The target is a flavodoxin domain-containing protein from Chryseolinea, possibly just one domain of the full chain. Its site combines a greasy helical stretch, rich in leucine and phenylalanine, with a more polar patch of loops and helix bearing arginine, glutamine and asparagine.

The target's sequence: MNTIVVYYSFTNNNEQLAKLLQEKLKCEILKIETVRRRTALSIFLDVLFQRKPAIRPHEMAMERYDRFIFVAPVWAGRMASPLRTFLYEEKNFIVRYSFITLCGGGQDNQRWRLEKELTAILETPPENVTELWIKEVLESKNMDPTKFTTAYRVESKDFERFADKINAFIK

The starting binder, a 75-residue helical miniprotein: SSEIIKIFIAAIRKLINSDDISPEERKRAIIILDLLLSGPGDADIEEILSDETEELEEVLLLILDAVDNYDFDKN

Predicted starting complex, target first:
């Protein structure tokens, strides 16, 4: 099985997760880079208007991979817009895939909505959608879980609480 | 997309009325709310706010968090 981890990260949180998955799976990794840097304003507009920001070309031969693992933030219940662009551009090569995210965790039914969004773009359901909730980290530190999830920067030890979910995701 | 804008407006109103933000954050959130209520295009909003992007970063992140906690199924 030839696996690739494909990720987008705004605050390095999901970059740390993607690199952790790559290390555990001993697989290849691809960073999605936007042509124009995302800011809080551009994210706000991307969500509000459902934009597909331009991403930089990559040199990976997508037909070489049997399994795709997508890692990205969730913004307002939707996948991060740079990942949306990637999926539309590469959909013909993406047959078997899963999605994992460090996300705020504030919305009911978010996992189901993410599954529907992915299926609508890729025309096949994901094998797994796993959410790692930053609100649980904030609660463990007595921080308000409703106001700081987007700005919080995970520490490497924060991943210890998610070990069971990460191990279940990669099996 | 008009449904998404309505959700943003509702979430921003809730944020503005909370005791959990600073007076400066509330003032900036009101500016953004007034802009959305005036009938926005994305290019218009981006042009108006672009010079203040660094000053608005914290409040825009608070708004995104407020939308993340909005209950889509109850509304």
């Amino acid at each position: 099985m030839n696996t690739i981890v494909v990720y987008y990260s705004f605050t390095n949180n999901n970059e740390q997760l993607a690199k952790l998955l790559q290390e555990k799976l001993k697989c290849e990794i691809l960073k999605i880079e936007t042509v124009r840097r995302r800011t809080a304003l551009s994210i706000f507009l991307d969500v509000l208007f459902q934009r597909k920001p331009a991403i930089r070309p990559h040199e990976m031969a997508m037909e070489r991979y049997d399994r795709f693992i997508f890692v990205a933030p969730v913004w307002a219940g939707r996948m991060a817009s740079p990942l949306r662009t990637f999926l539309y551009e590469e959909k013909n090569f993406i047959v078997r895939y899963s999605f994992i995210t460090l996300c705020g965790g504030g919305q009911d039914n978010q996992r189901w909505r993410l599954e529907k969004e992915l299926t609508a773009i890729l025309e096949t359901p994901p094998e797994n959608v796993t959410e790692l909730w930053i609100k649980e980290v904030l609660e463990s530190k007595n921080m308000d879980p409703t106001k700081f999830t987007t700005a919080y920067r995970v520490e490497s030890k924060d991943f210890e609480r998610f070990a069971d979910k990460i191990n279940a995701f990669i099996k | 997309s008009s449904e998404i804008i309505k959700i943003f407006i509702a979430a921003i109103r809730k944020l503005i009325n909370s005791d959990d933000i600073s007076p400066e954050e509330r003032k900036r959130a009101i500016i953004i709310l007034d802009l959305l209520l005036s009938g926005p295009g994305d290019a218009d909003i981006e042009e108006i706010l672009s010079d203040e992007t660094e000053e608005l970063e914290e409040v825009l992140l608070l708004i995104l968090d407020a939308v993340d906690n909005y209950d889509f199924d109850k509304n």

All structures and effects on binding described here are computed, and none has been tested experimentally. Each round changes the working design, the best binder so far, and is judged against it.

What happens when aspartate 68, in the binder's fourth helix, goes to glycine? The modelled interaction gets stronger, and the change is kept. Asp68 hydrogen-bonds to the backbone of the target's Ala76, whereas glycine only grazes that loop. Nearby, the binder's Leu64 picks up the target's Phe44 and Val47, and its Asn69 bonds to Gln107, though its Asp65 loses a bond to Thr150. Removing the side chain may let the helix settle more comfortably.

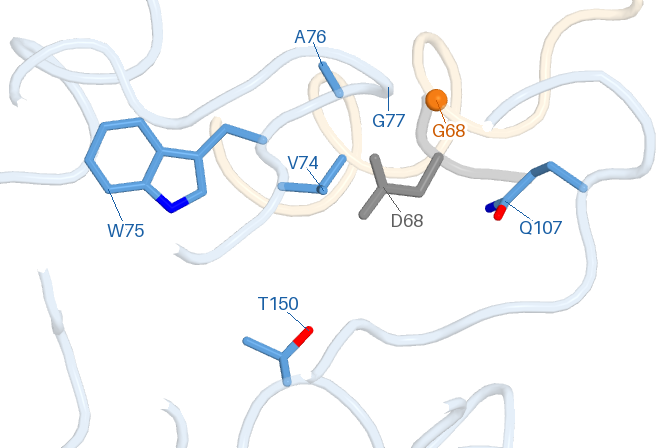
Aspartate 68 to glycine near the target's Ala76, Gly77 and Gln107, with the old side chain gray, the new residue orange and target residues blue. Throughout, dashed lines are the polar contacts of just the one model drawn; some don't hold up in repeat predictions, and the text doesn't count them.

How about arginine 28 to leucine, in the second helix, with phenylalanine 72 to aspartate, in the fourth? The predicted effect is positive, and both changes carry forward. Position 28 has no lasting hold on the target either way. Phe72 rests against the target's Arg113, while Asp72 forms a salt bridge with it and hydrogen-bonds to the backbone of Asp108, Asn109 and Gln110. A carboxylate suits such a run of backbone NH groups, making it the likelier contributor, though neither change is tested alone.

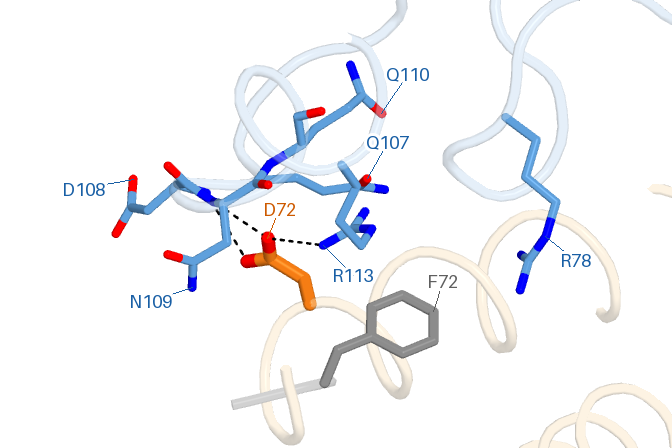
Phenylalanine 72 to aspartate, with the target's Asp108, Asn109, Gln110 and Arg113.

What of phenylalanine 8 to histidine, in the first helix, alongside leucine 60 to phenylalanine, in the fourth? The pair is expected to hurt and is dropped. His8 keeps the target's Val47 and Leu48 but loses Phe44. Phe60 meets the same Ala40, Leu41 and Phe44 as the leucine, while the binder's Leu64 slips off Phe44. A polar ring on a greasy surface could be the cost, as could extra bulk at 60.

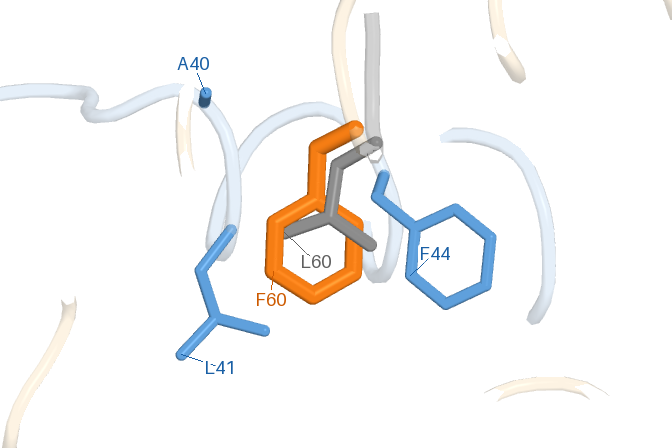
Leucine 60 to phenylalanine beside the target's Ala40, Leu41 and Phe44.

Does isoleucine 4 to methionine, near the start of the first helix, make a difference? The predicted interaction is about the same, so Ile4 stays. Isoleucine lies against the target's Leu48 and Gln50, and methionine against Gln50 and Arg78. This looks like an even trade at a tolerant position.

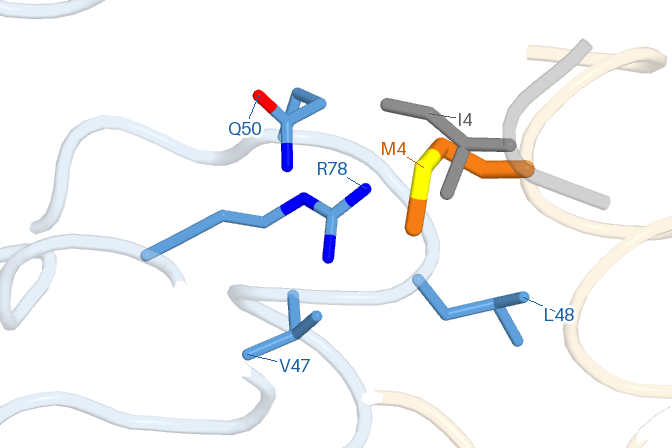
Isoleucine 4 to methionine, with the target's Leu48, Gln50 and Arg78.

And leucine 36 to glutamine, in the second helix? This is predicted to destabilize the complex, and the leucine is retained. Leu36 only brushes the target's Leu48. Glutamine sits against it, but the binder's Ile4 and Ile5 both lose their hold on that residue. A polar amide may be a poor substitute for those hydrocarbon side chains.

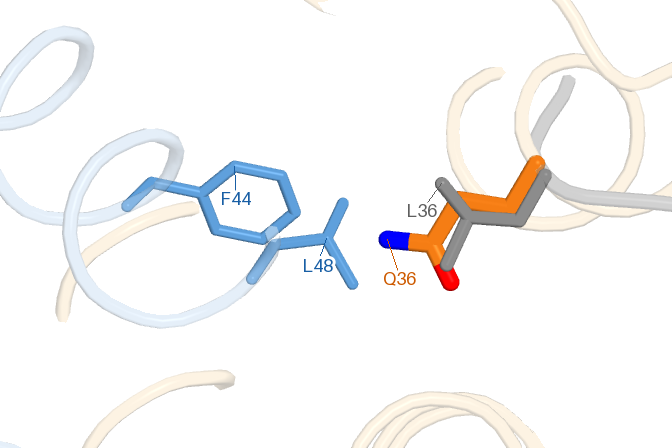
Leucine 36 to glutamine near the target's Phe44 and Leu48.

What comes of pairing isoleucine 45 to phenylalanine, in the third helix, with leucine 60 to phenylalanine? The modelled interaction gets much weaker, and neither is kept. Ile45 touches the target's Leu45 and Phe49, and the ring extends that reach to Phe44 and Leu48, while the binder's Ile5 loses Leu48. Phe60 again finds no new partner. The two rings may crowd a surface that is already well filled.

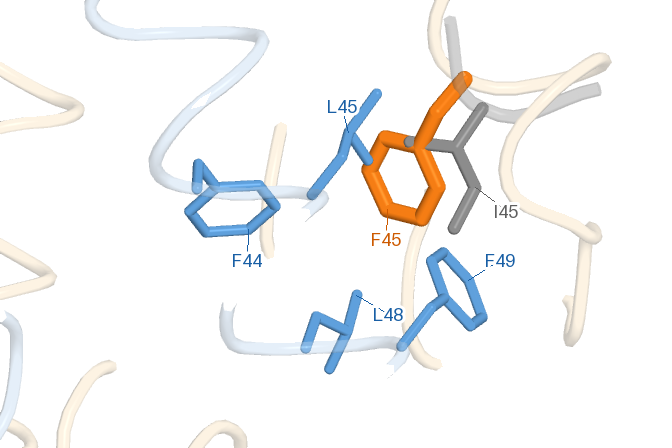
Isoleucine 45 to phenylalanine among the target's Phe44, Leu45, Leu48 and Phe49.

Where does glutamate 46 to glycine, in the third helix, with isoleucine 63 to alanine, in the fourth, lead? The predicted effect is strongly negative, so the working design stands. Glu46 leans on the target's Leu45 and forms a salt bridge with Arg51, and glycine gives up both. Ala63 scarcely reaches the target's Phe44, which isoleucine covers. Either loss could matter, and glycine may also loosen its helix.

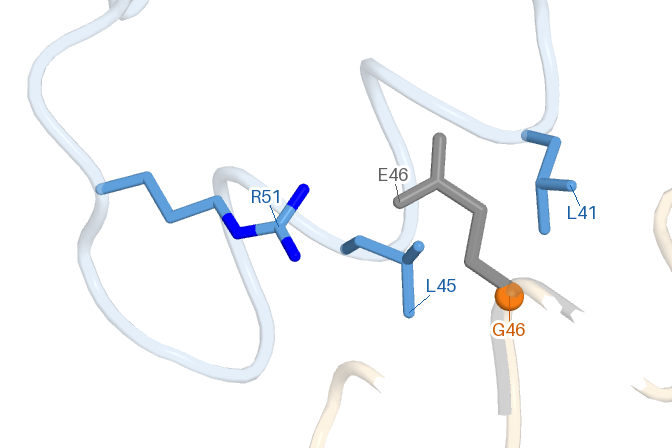
Glutamate 46 to glycine, with the target's Leu41, Leu45 and Arg51.

Suppose glutamate 46 goes to leucine and aspartate 72 to asparagine? The combination is computed to be unfavorable and is set aside. Leu46 keeps the target's Leu45 and adds Leu41, but cannot pair with Arg51. Asn72 still touches the target's Gln107 and Gln110, yet loses the backbone hydrogen bonds and the bridge to Arg113. Asparagine has nearly the shape of aspartate, which suggests that charge holds this network together, although the cost cannot be split between the changes.

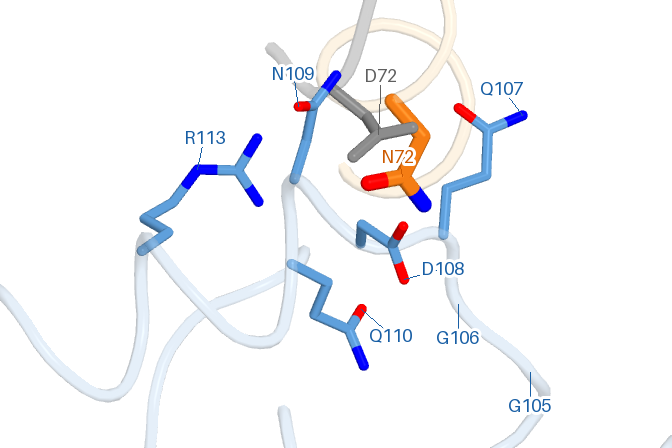
Aspartate 72 to asparagine by the target's Gln107, Asp108, Asn109, Gln110 and Arg113.

How does aspartate 42 to proline, early in the third helix, fare? The predicted effect is neutral, and Asp42 remains. Proline preserves the contact with the target's Phe49 but gives up a salt bridge to Arg51. That bridge seems dispensable, perhaps because the binder's Glu46 also pairs with the arginine, and proline is often tolerated near the start of a helix.

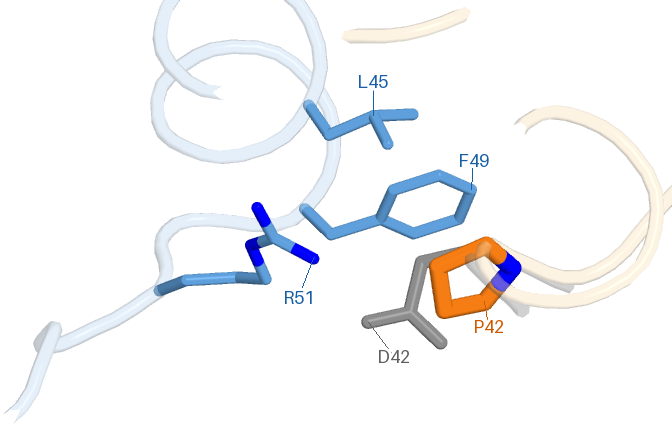
Aspartate 42 to proline beside the target's Leu45, Phe49 and Arg51.

What about aspartate 42 to tryptophan, together with aspartate 71 to glutamine in the fourth helix? These are expected to hurt badly, and both are discarded. Trp42 spreads over the target's Leu45, Leu48 and Phe49, while the binder's Ile5 and Ile45 come away from Leu48 and Leu45 respectively. Gln71 replaces salt bridges to the target's Arg78 and Arg113 with hydrogen bonds to Arg78 and the Ala76 backbone. Since proline is tolerated at 42, the indole's bulk or the lost charge at 71 is a likelier cause than the lost charge at 42.

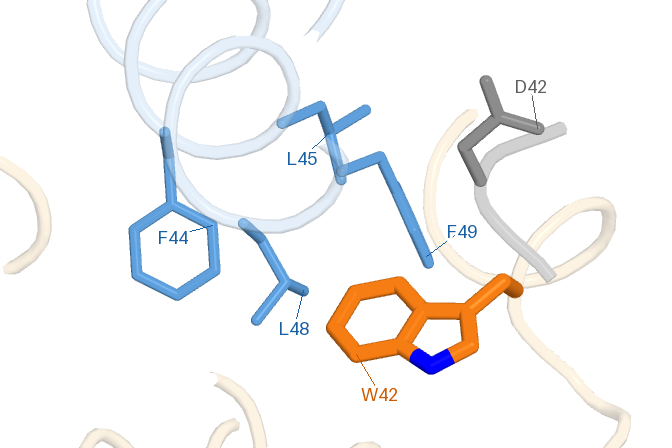
Aspartate 42 to tryptophan near the target's Leu45, Leu48 and Phe49, with the old binder laid onto the new pose.

What if isoleucine 4 to methionine returns with leucine 61 to phenylalanine, in the fourth helix? This is predicted to stabilize the complex, and both join the working design. Met4 trades the target's Leu48 and Gln50 for Arg78. Leu61 reaches only the target's Ala40, but Phe61 also meets Phe10, Ile43 and Thr150, taking over Ile43 from the binder's Leu64. Methionine alone made no clear difference, so the gain probably comes from the ring filling spare room.

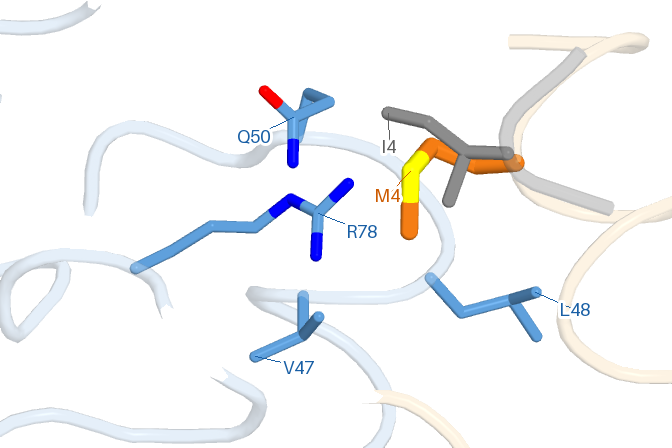
Isoleucine 4 to methionine, shown with the target's Val47, Leu48, Gln50 and Arg78.

How do leucine 64 to alanine and aspartate 71 to tryptophan, both in the fourth helix, turn out? They are computed to be highly unfavorable and go no further. Leu64 spans the target's Phe44, Val47 and Ala76, whereas alanine just skims Ala76. Trp71 lies against the target's Arg78 and Arg113 but forfeits the salt bridge to Arg78. A hydrophobic gap and a missing charge are both plausible causes.

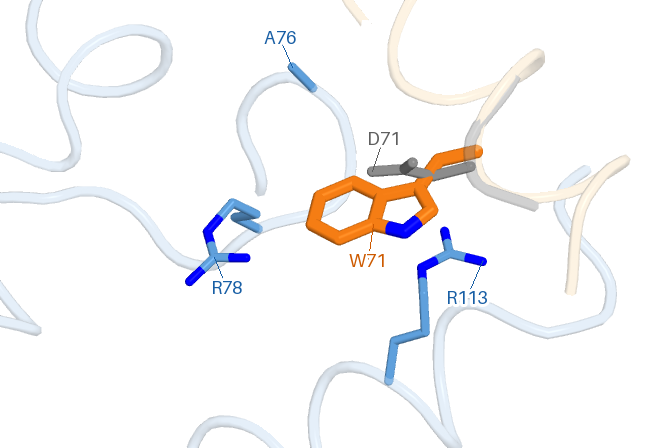
Aspartate 71 to tryptophan, with the target's Ala76, Arg78 and Arg113.

Is there any effect from isoleucine 5 to valine, in the first helix, plus proline 40 to alanine, in a loop? The modelled interaction is essentially unchanged, and neither is adopted. Valine still reaches the target's Leu48, and position 40 remains at the fringe of Phe49 with either residue, consistent with so little changing.

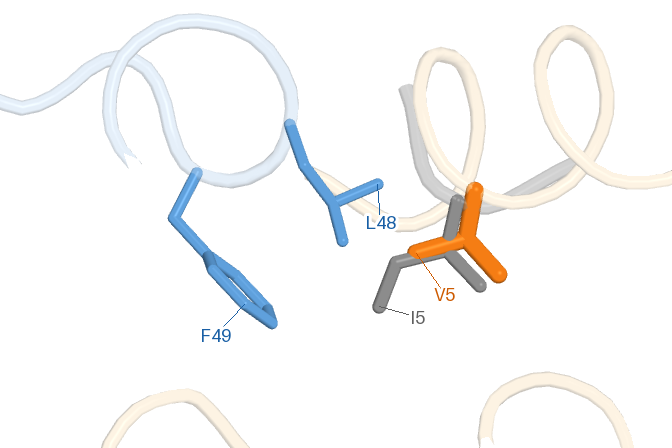
Isoleucine 5 to valine near the target's Leu48 and Phe49.

What follows from valine 67 to isoleucine and glycine 68 to histidine, neighbors in the fourth helix? The modelled interaction weakens, so both are left behind. Ile67 touches the target's Ala76 just as valine does. Where glycine leaves space, His68 presses on the target's Gln107 and hydrogen-bonds to Gln110, while the binder's Asp72 loses its bonds to the backbone of Asp108 and Asn109. Histidine may be disturbing that network, though the isoleucine could also contribute.

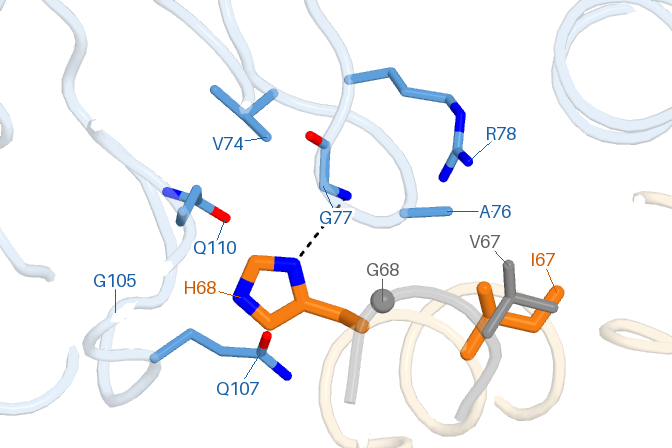
Glycine 68 to histidine and valine 67 to isoleucine, with the target's Ala76, Gln107 and Gln110.

And leucine 60 to tyrosine, combined with valine 67 to isoleucine? The predicted effect is severely negative, and the pair is rejected. The original residues sit on the target's Ala40, Leu41 and Phe44, and on Ala76, respectively. The new complex cannot be modelled with confidence, so there are no reliable contacts to explain the result. Every aromatic tried at 60 has come in a design predicted to be weaker, but always alongside another change.

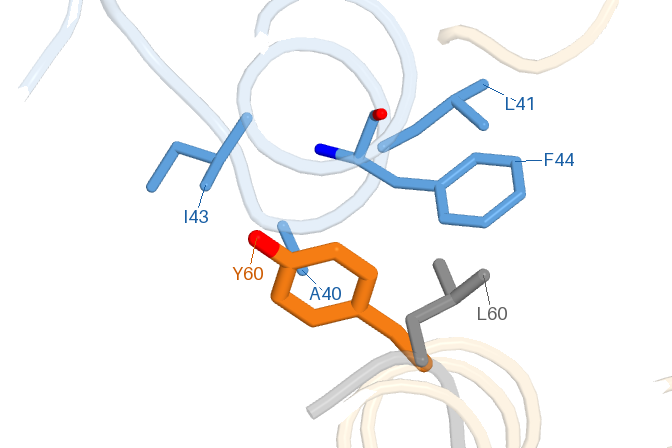
Leucine 60 to tyrosine near the target's Ala40, Leu41, Ile43 and Phe44.

What does leucine 64 to phenylalanine do? It is expected to hurt, and Leu64 stays. The ring keeps the target's Phe44 and Ala76 but swaps Val47 for Ile43, which the binder's Phe61 then loses. The binder's Glu46 also parts from the target's Arg51. Together with the earlier alanine, this suggests a space sized for leucine.

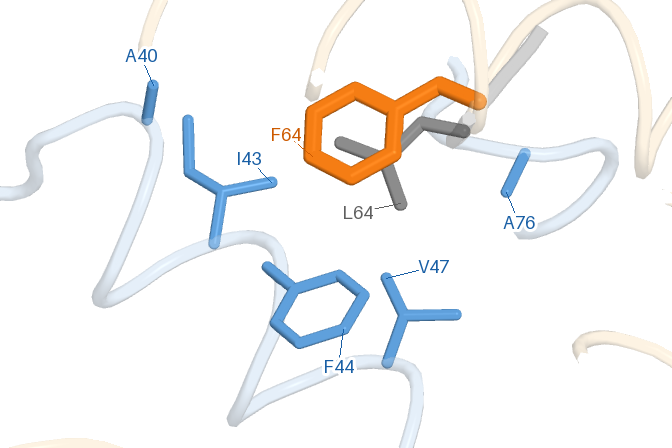
Leucine 64 to phenylalanine among the target's Ile43, Phe44, Val47 and Ala76.

The best design overall carries Met4, Leu28, Phe61, Gly68 and Asp72. Its interface is modelled with confidence, and its predicted interaction is far stronger than that of the starting binder.

Its sequence: SSEMIKIFIAAIRKLINSDDISPEERKLAIIILDLLLSGPGDADIEEILSDETEELEEVLFLILDAVGNYDDDKN

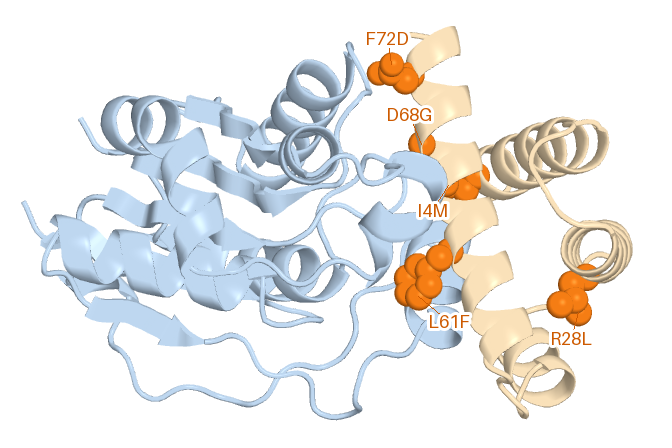
The whole final complex, with the target pale blue, the binder pale orange and side chains that differ from the start as orange spheres.

So what does this target want? On its greasy helix, from Ala40 to Phe49, the predictions favor closely fitted hydrophobic side chains: the binder's Phe8, Ile45, Leu60, Ile63 and Leu64, with an aromatic ring at 61 reaching toward the target's Phe10 and Thr150. On the polar side, they favor acids: the binder's Asp72 against the backbone from Asp108 to Gln110, Asp71 by Arg78, and Glu46 by Arg51. Glycine at binder position 68 appears to leave useful room, while positions 4, 5 and 40 seem to accept modest swaps, and 42 accepts proline.

The predictions argue against glutamine at binder position 36 and phenylalanine at 64. With less certainty, because the changes came in pairs, they also discourage large rings at 42, 45, 60 and 68, histidine at 8, alanine at 63 or 64, and removing the charge at 46, 71 or 72. Extra bulk looks favorable where it fills open space, and costly where it displaces a neighbor that already fits.